Mutating a minibinder against a putative pre-16S rRNA nuclease

The target is a putative pre-16S rRNA nuclease from Prochlorococcus marinus.

Target sequence: MKYSKPKSKSILSLDIGTKRIGLAYCDSLFITVNILPALRREKNKNEFKTIKSHIKKLNLTGFIVGLPLDDKGRMTSQAFDCKTYGEYLFNELKLPFSFVNEHSSTWESENRFGVKKDKSGLIDSLSAKVILEQWIQEGPELKELMGNKQI

Starting binder sequence: QGESEREEQRAALRSLFRELERRHRRRKEKFRERLEEAERRIEERSESPDEDEDESEEAREEIRLIRERMRQFEREFRSLKRQYDEYMRAQ

The two are predicted to dock like this:
Amino acid sequence: MKYSKPKSKSILSLDIGTKRIGLAYCDSLFITVNILPALRREKNKNEFKTIKSHIKKLNLTGFIVGLPLDDKGRMTSQAFDCKTYGEYLFNELKLPFSFVNEHSSTWESENRFGVKKDKSGLIDSLSAKVILEQWIQEGPELKELMGNKQI
Amino acid sequence: QGESEREEQRAALRSLFRELERRHRRRKEKFRERLEEAERRIEERSESPDEDEDESEEAREEIRLIRERMRQFEREFRSLKRQYDEYMRAQ
């Protein structure tokens, strides 16, 4: 059936920077994409408590992490950091997840030069919203836990 | 130096908000098409005498949910614009 209802999914998007993490989430119909306050990144990973709280309160069922690749699609040092963080978060949350390549966003290229002076975290969370909107259109499919093999 | 960096940041923020406006308009059109398609399917089902009443109620509930989310979608963008305007004024 071409128009059968999709299973309910509400997804958290993370834009992981060196000091802050931008956050956004979508509803289960993929219509709204709301920002959340950005988090400060802590050495002790205390921000995970807030991430887990959002997941519980908003009934989020998966997450995505932006990967800032270079112009040729290669990993940058920041992308390695994002990848490490995302894999650690997956081990903590055990939710379906995927990385989303940020190379394809002209807005993100321009935004990075302007965001250095932004201490509010608004631009960080707007970046997470853009990443999530991109994912809604293009994928990739989320990877699931070992008990539910990635197909 | 500070003034040049501030103006560069303002230009980046304007470019960001224009992109968000473009995305908002594109997504609004996609949701309108999705709603029209859901309404068409309800009309097709109501023309069938063997239609399952539970399936009809599920379809009507889906339309109500889409409409509610579209209103939230518009409210979210207005809230985002207010935050942007306040941020730009503070820069």

All structures and binding effects described here come from computation, not from experiment.

1. R23K/E37I is inferior by the score to the starting design, which remains the baseline. In the binder's first helix, Arg23 forms a salt bridge with target Glu133, whereas Lys23 only grazes that residue and Val130. The shorter side chain may place its charge less well. Binder position 37 makes no lasting target contact either way, though its mutation could still contribute.

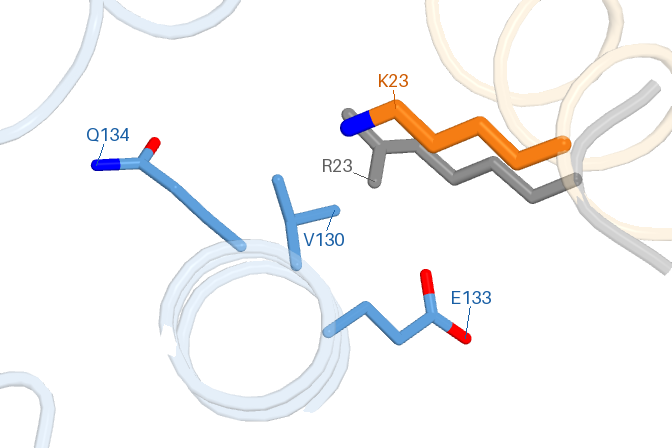
R23K is shown near target Val130, Glu133 and Gln134, with the old side chain gray, the new one orange and target residues blue. Here and below, any dashes link polar atoms that lie close in one sampled model; the description keeps to bonds found in a majority of the models.

2. A12R is predicted to boost binding and becomes the baseline. Ala12, in the binder's first helix, scarcely reaches target Glu110 and Gly114. Arginine forms a salt bridge with Glu110 and lies against target Phe113, so its length and charge probably both help. Binder Ser15 and Leu16 also come into contact with Glu110.

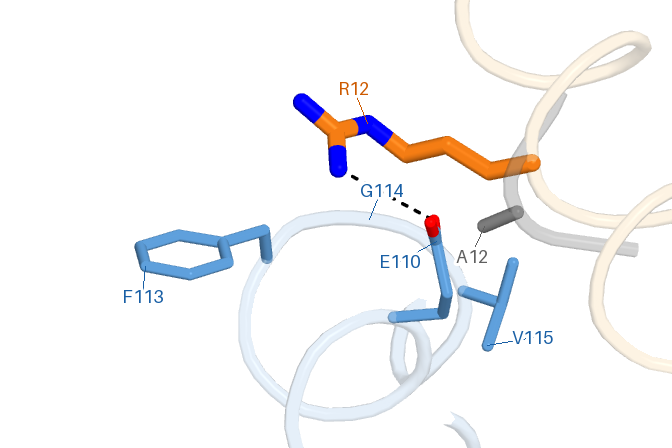
A12R is shown with target Glu110, Phe113, Gly114 and Val115.

3. R69F/E76K is far inferior by the score and is discarded. In the binder's second helix, Arg69 pairs with target Asp27 and rests on Ile31, while Glu76 touches target Asn34. The variant cannot be placed reliably on the target, so its contacts are unknown. Removing a salt bridge and reversing a charge are both plausible causes.

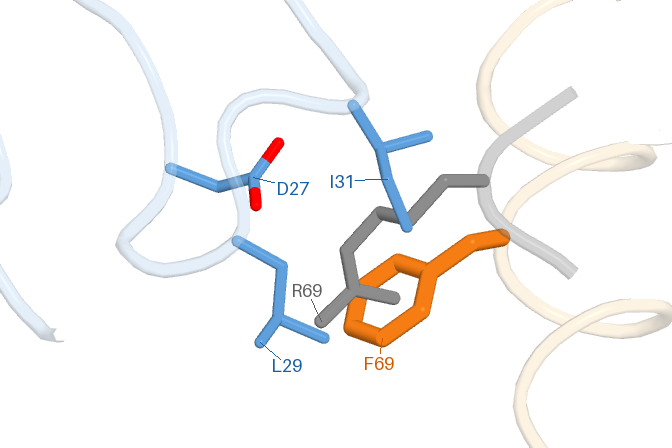
The site of R69F is shown with target Asp27, Leu29 and Ile31.

4. L20I is predicted to diminish binding, so leucine stays. Leu20, in the binder's first helix, contacts target Trp107 and Leu126, while isoleucine contacts Leu126, Lys129 and Val130. Binder Ser15 and Leu16 lose target Glu110, and binder Arg23 loses its salt bridge. Branching closer to the backbone may alter how the helix sits.

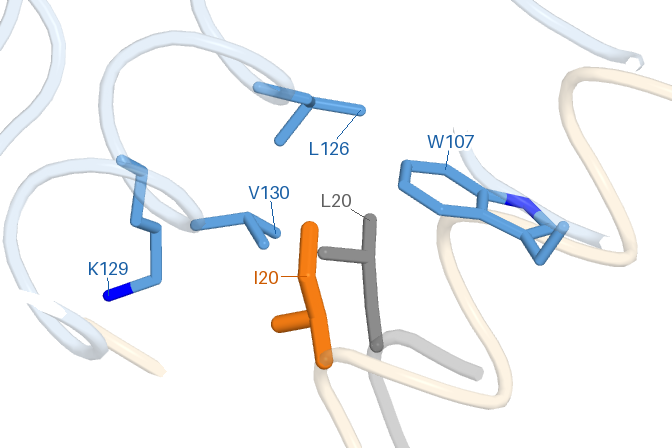
L20I is shown among target Trp107, Leu126, Lys129 and Val130.

5. E19Q/F31Y is about level with the baseline by the score and is not kept. Binder Gln19 turns a glancing contact into hydrogen bonds with target Glu110 and the Trp107 backbone. Binder Tyr31 still rests on target Ile31 and adds hydrogen bonds to the backbone there and at Phe30. However, binder Arg12 loses its salt bridge, which may cancel these gains.

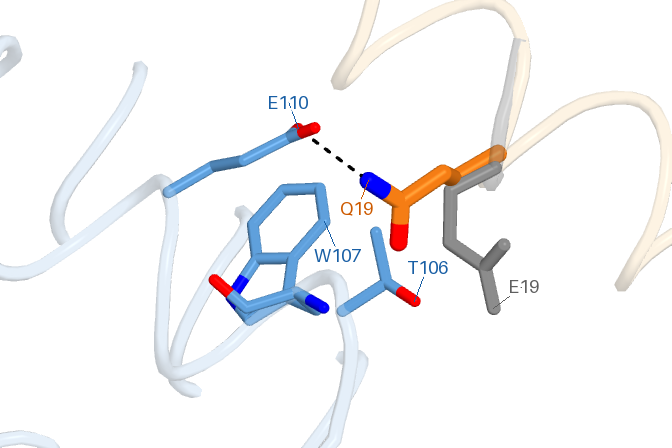
E19Q is shown beside target Thr106, Trp107 and Glu110.

6. S15Y is inferior by the score and is dropped. Ser15, in the binder's first helix, sits against target Glu110, but tyrosine finds no stable partner. Binder Leu20 also loses target Trp107. The ring may be too bulky to sit where serine does.

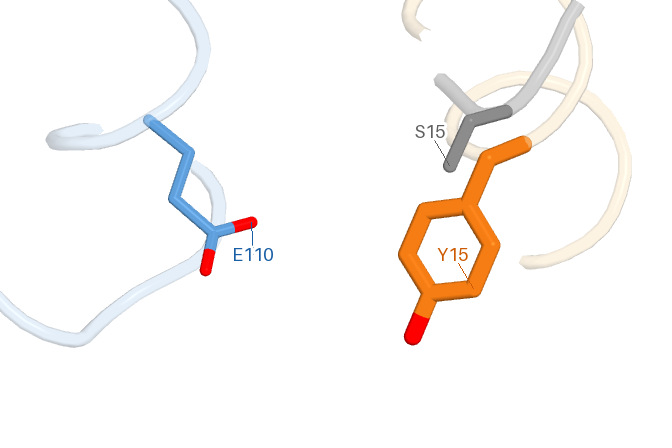
S15Y is shown near target Glu110.

7. L20I/R45A is predicted to diminish binding sharply, and the baseline stands. Binder Ile20 again trades target Trp107 for Lys129 and Val130. The penalty exceeds that of L20I alone, yet binder position 45 has no persistent target contact as arginine or alanine. The contacts do not explain the extra loss.

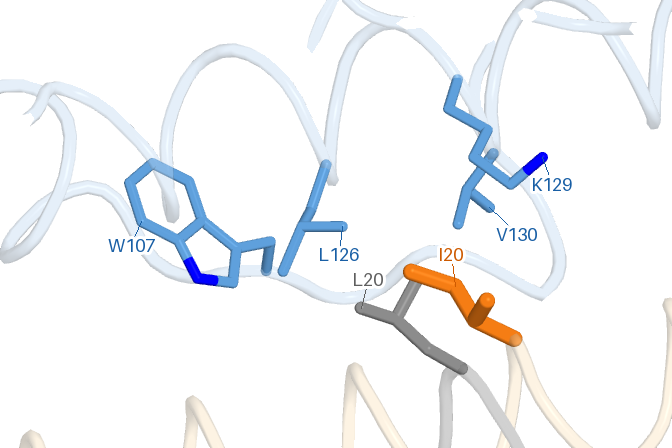
L20I is shown with target Trp107, Leu126, Lys129 and Val130.

8. L13A/R23F is superior by the score, and both mutations enter the baseline. Binder Leu13 packs against target Val115 and Ile123, whereas alanine only brushes Ile123 and Leu126. Binder Phe23 gives up the salt bridge and lays its ring against target Glu133 and Gln134, whose side chains offer carbon surface despite their polar tips. The binder shifts, bringing its Glu5 to target Gly114 and Lys117 and its Glu8 to the Gly114 backbone. This new seating may explain the gain, but this variant alone cannot credit either mutation.

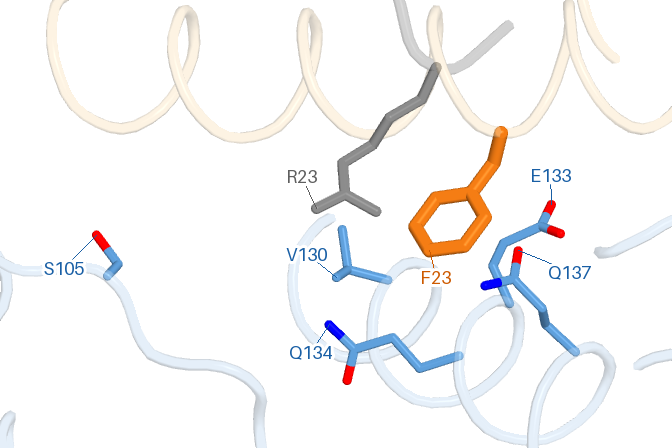
R23F is shown with target Val130, Glu133, Gln134 and Gln137.

9. F73I leaves predicted binding essentially unchanged and is not adopted. Phe73, in the binder's second helix, only skims target Ile31 and Thr32. Isoleucine makes a firmer contact with Ile31, apparently too small a difference to matter.

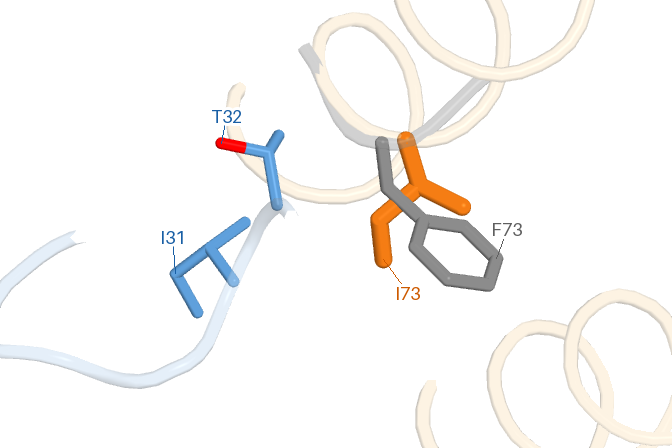
F73I is shown beside target Ile31 and Thr32.

10. E8R/L20Q is far inferior by the score and is set aside. In the baseline, binder Glu8 touches target Arg112, and binder Leu20 now sits on target Leu126, Lys129 and Val130. No dependable bound arrangement emerges for the variant. Arginine may be repelled by Arg112, and glutamine may be too polar for a largely hydrophobic patch, but the effects cannot be separated.

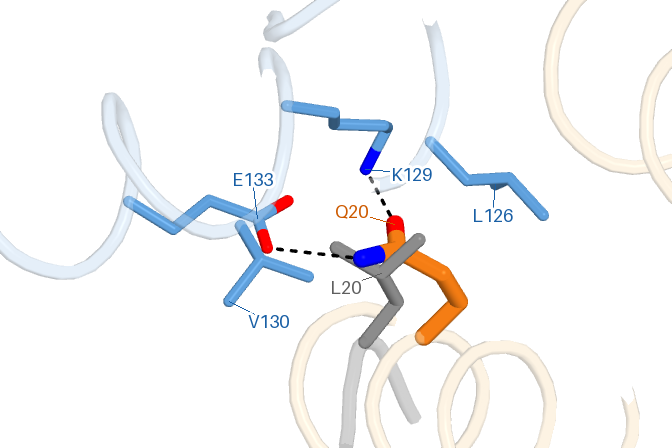
The site of L20Q is shown with target Leu126, Lys129, Val130 and Glu133.

11. F23R is predicted to diminish binding greatly, so phenylalanine stays. The restored arginine hardly reaches target Val130 and Glu133 and does not recover its salt bridge. Binder Glu5 also loses target Gly114 and Lys117. This reversal isolates position 23: with Ala13 present in the binder, the ring matters, probably because it supports the shifted arrangement.

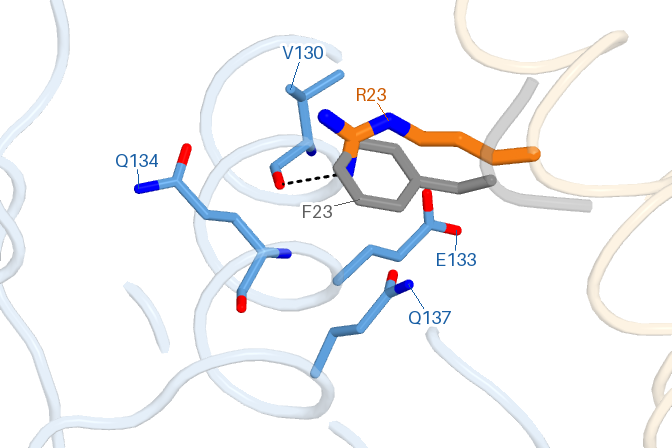
F23R is shown with target Val130, Glu133, Gln134 and Gln137.

12. R26L is comparable to the baseline by the score and is not retained. Arg26, in the binder's first helix, has only a faint contact with target Gln137, and leucine has none that lasts. The position appears peripheral.

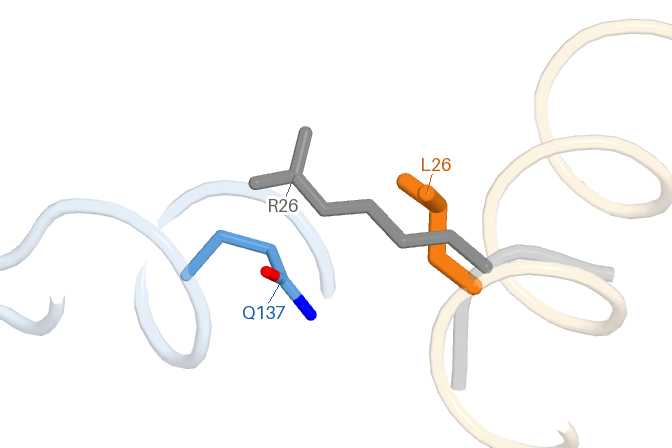
R26L is shown near target Gln137.

13. E8D has little effect on predicted binding, and the baseline keeps glutamate. Binder Asp8 preserves the hydrogen bond to the target's Gly114 backbone and forms a salt bridge with target Arg112. Either acidic residue seems to serve, and the added bridge brings no evident advantage.

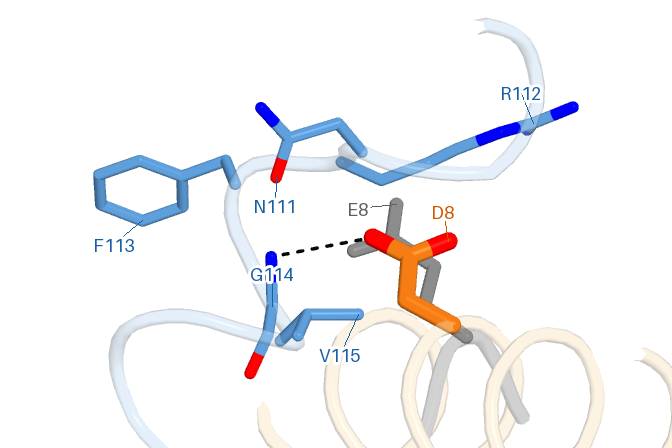
E8D is shown along the target stretch from Asn111 to Val115.

14. F73A is predicted to boost binding and joins the baseline. Binder Ala73 packs against target Ile31 and Thr32, which the larger ring merely skims. Binder Arg27 and Ile66 gain contact with Ile31, and binder Leu65 with target Leu29. Removing bulk probably lets this target loop settle against both helices, and isoleucine may still be too large to allow that.

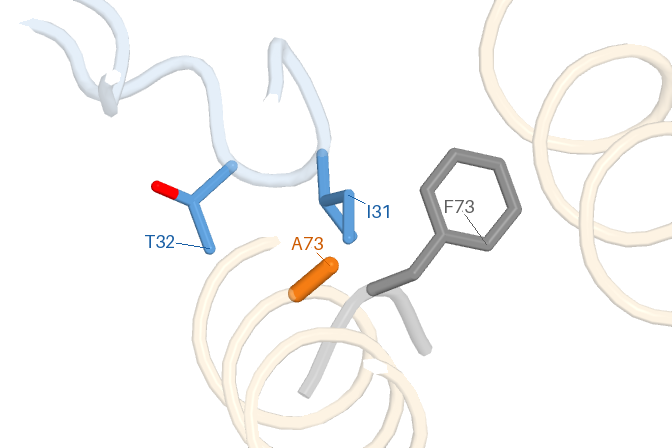
F73A is shown beside target Ile31 and Thr32.

15. E19Q roughly matches the baseline by the score and is not carried forward. Binder Glu19 now forms a hydrogen bond with target Gln134, while glutamine rests on target Val130 instead. The even trade suggests that a charge is not essential here.

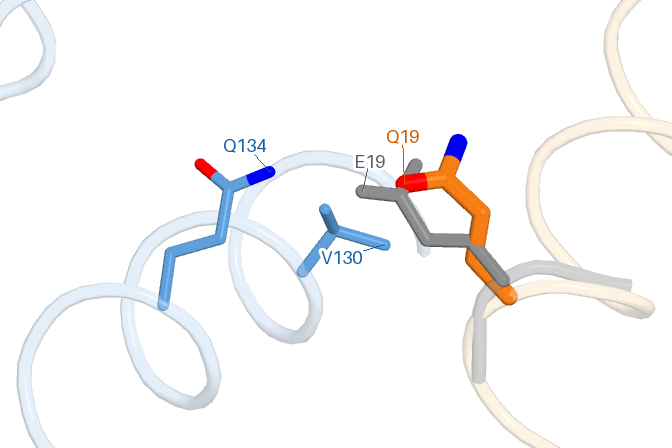
E19Q is shown with target Val130 and Gln134.

16. E76V is far inferior by the score and is rejected. Binder Glu76 lies against target Asn34, and with valine the model finds no convincing placement for the binder. Valine is shorter, nonpolar and less favorable in a helix, any of which could matter. The result also makes E76K a plausible contributor to the loss in variant 3.

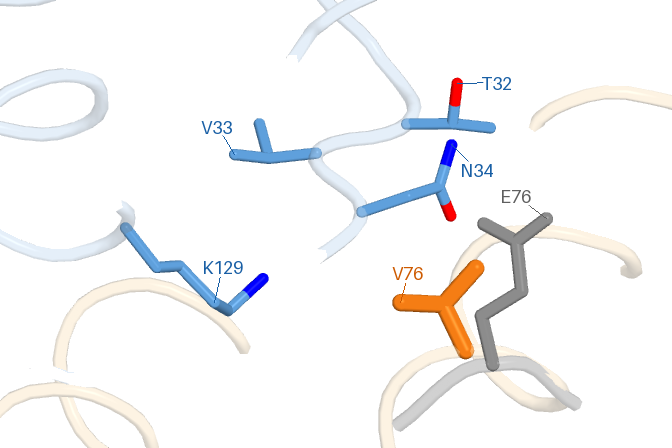
E76V is overlaid on the earlier design's pose, near target Thr32, Val33, Asn34 and Lys129.

The best design carries A12R/L13A/R23F/F73A and is far superior to the start by the score, with a confidently predicted interface.

Final binder sequence: QGESEREEQRARARSLFRELERFHRRRKEKFRERLEEAERRIEERSESPDEDEDESEEAREEIRLIRERMRQAEREFRSLKRQYDEYMRAQ

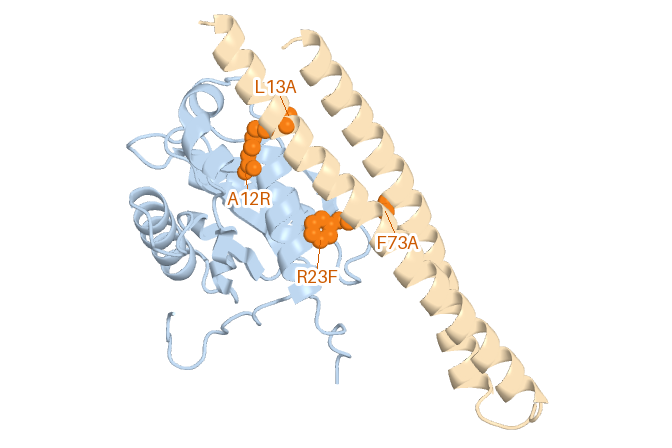
The final complex is shown with the target pale blue, the binder pale orange and the side chains that differ from the start as orange spheres.

On the binder's first helix, the predictions favor a hydrophobic center with charged flanks. Leu16 and Leu20 cover the patch around target Leu126 and Val130, and aromatic Phe23, accompanied by small Ala13, lies on target Glu133 and Gln134. At one end, acidic binder residues 5 and 8 meet the target around Gly114 and Lys117. At the other, binder Arg27 pairs with target Glu133. Arginine is favored over alanine at binder position 12, although it ends up against target Trp107, Val115 and Ile123 without its earlier salt bridge.

On the second helix, the predictions favor a small residue at 73, against target Ile31 and Thr32, and glutamate at 76, beside target Asn34. The best design also keeps Arg69 paired with target Asp27, Leu80 on target Ile35 and Leu126, and Tyr87 hydrogen-bonded to target Asp118, though none of these is tested alone. The binder changes to avoid are isoleucine at 20, tyrosine at 15, a return to arginine at 23, valine at 76, and the charge-reversing pairs E8R/L20Q and R69F/E76K.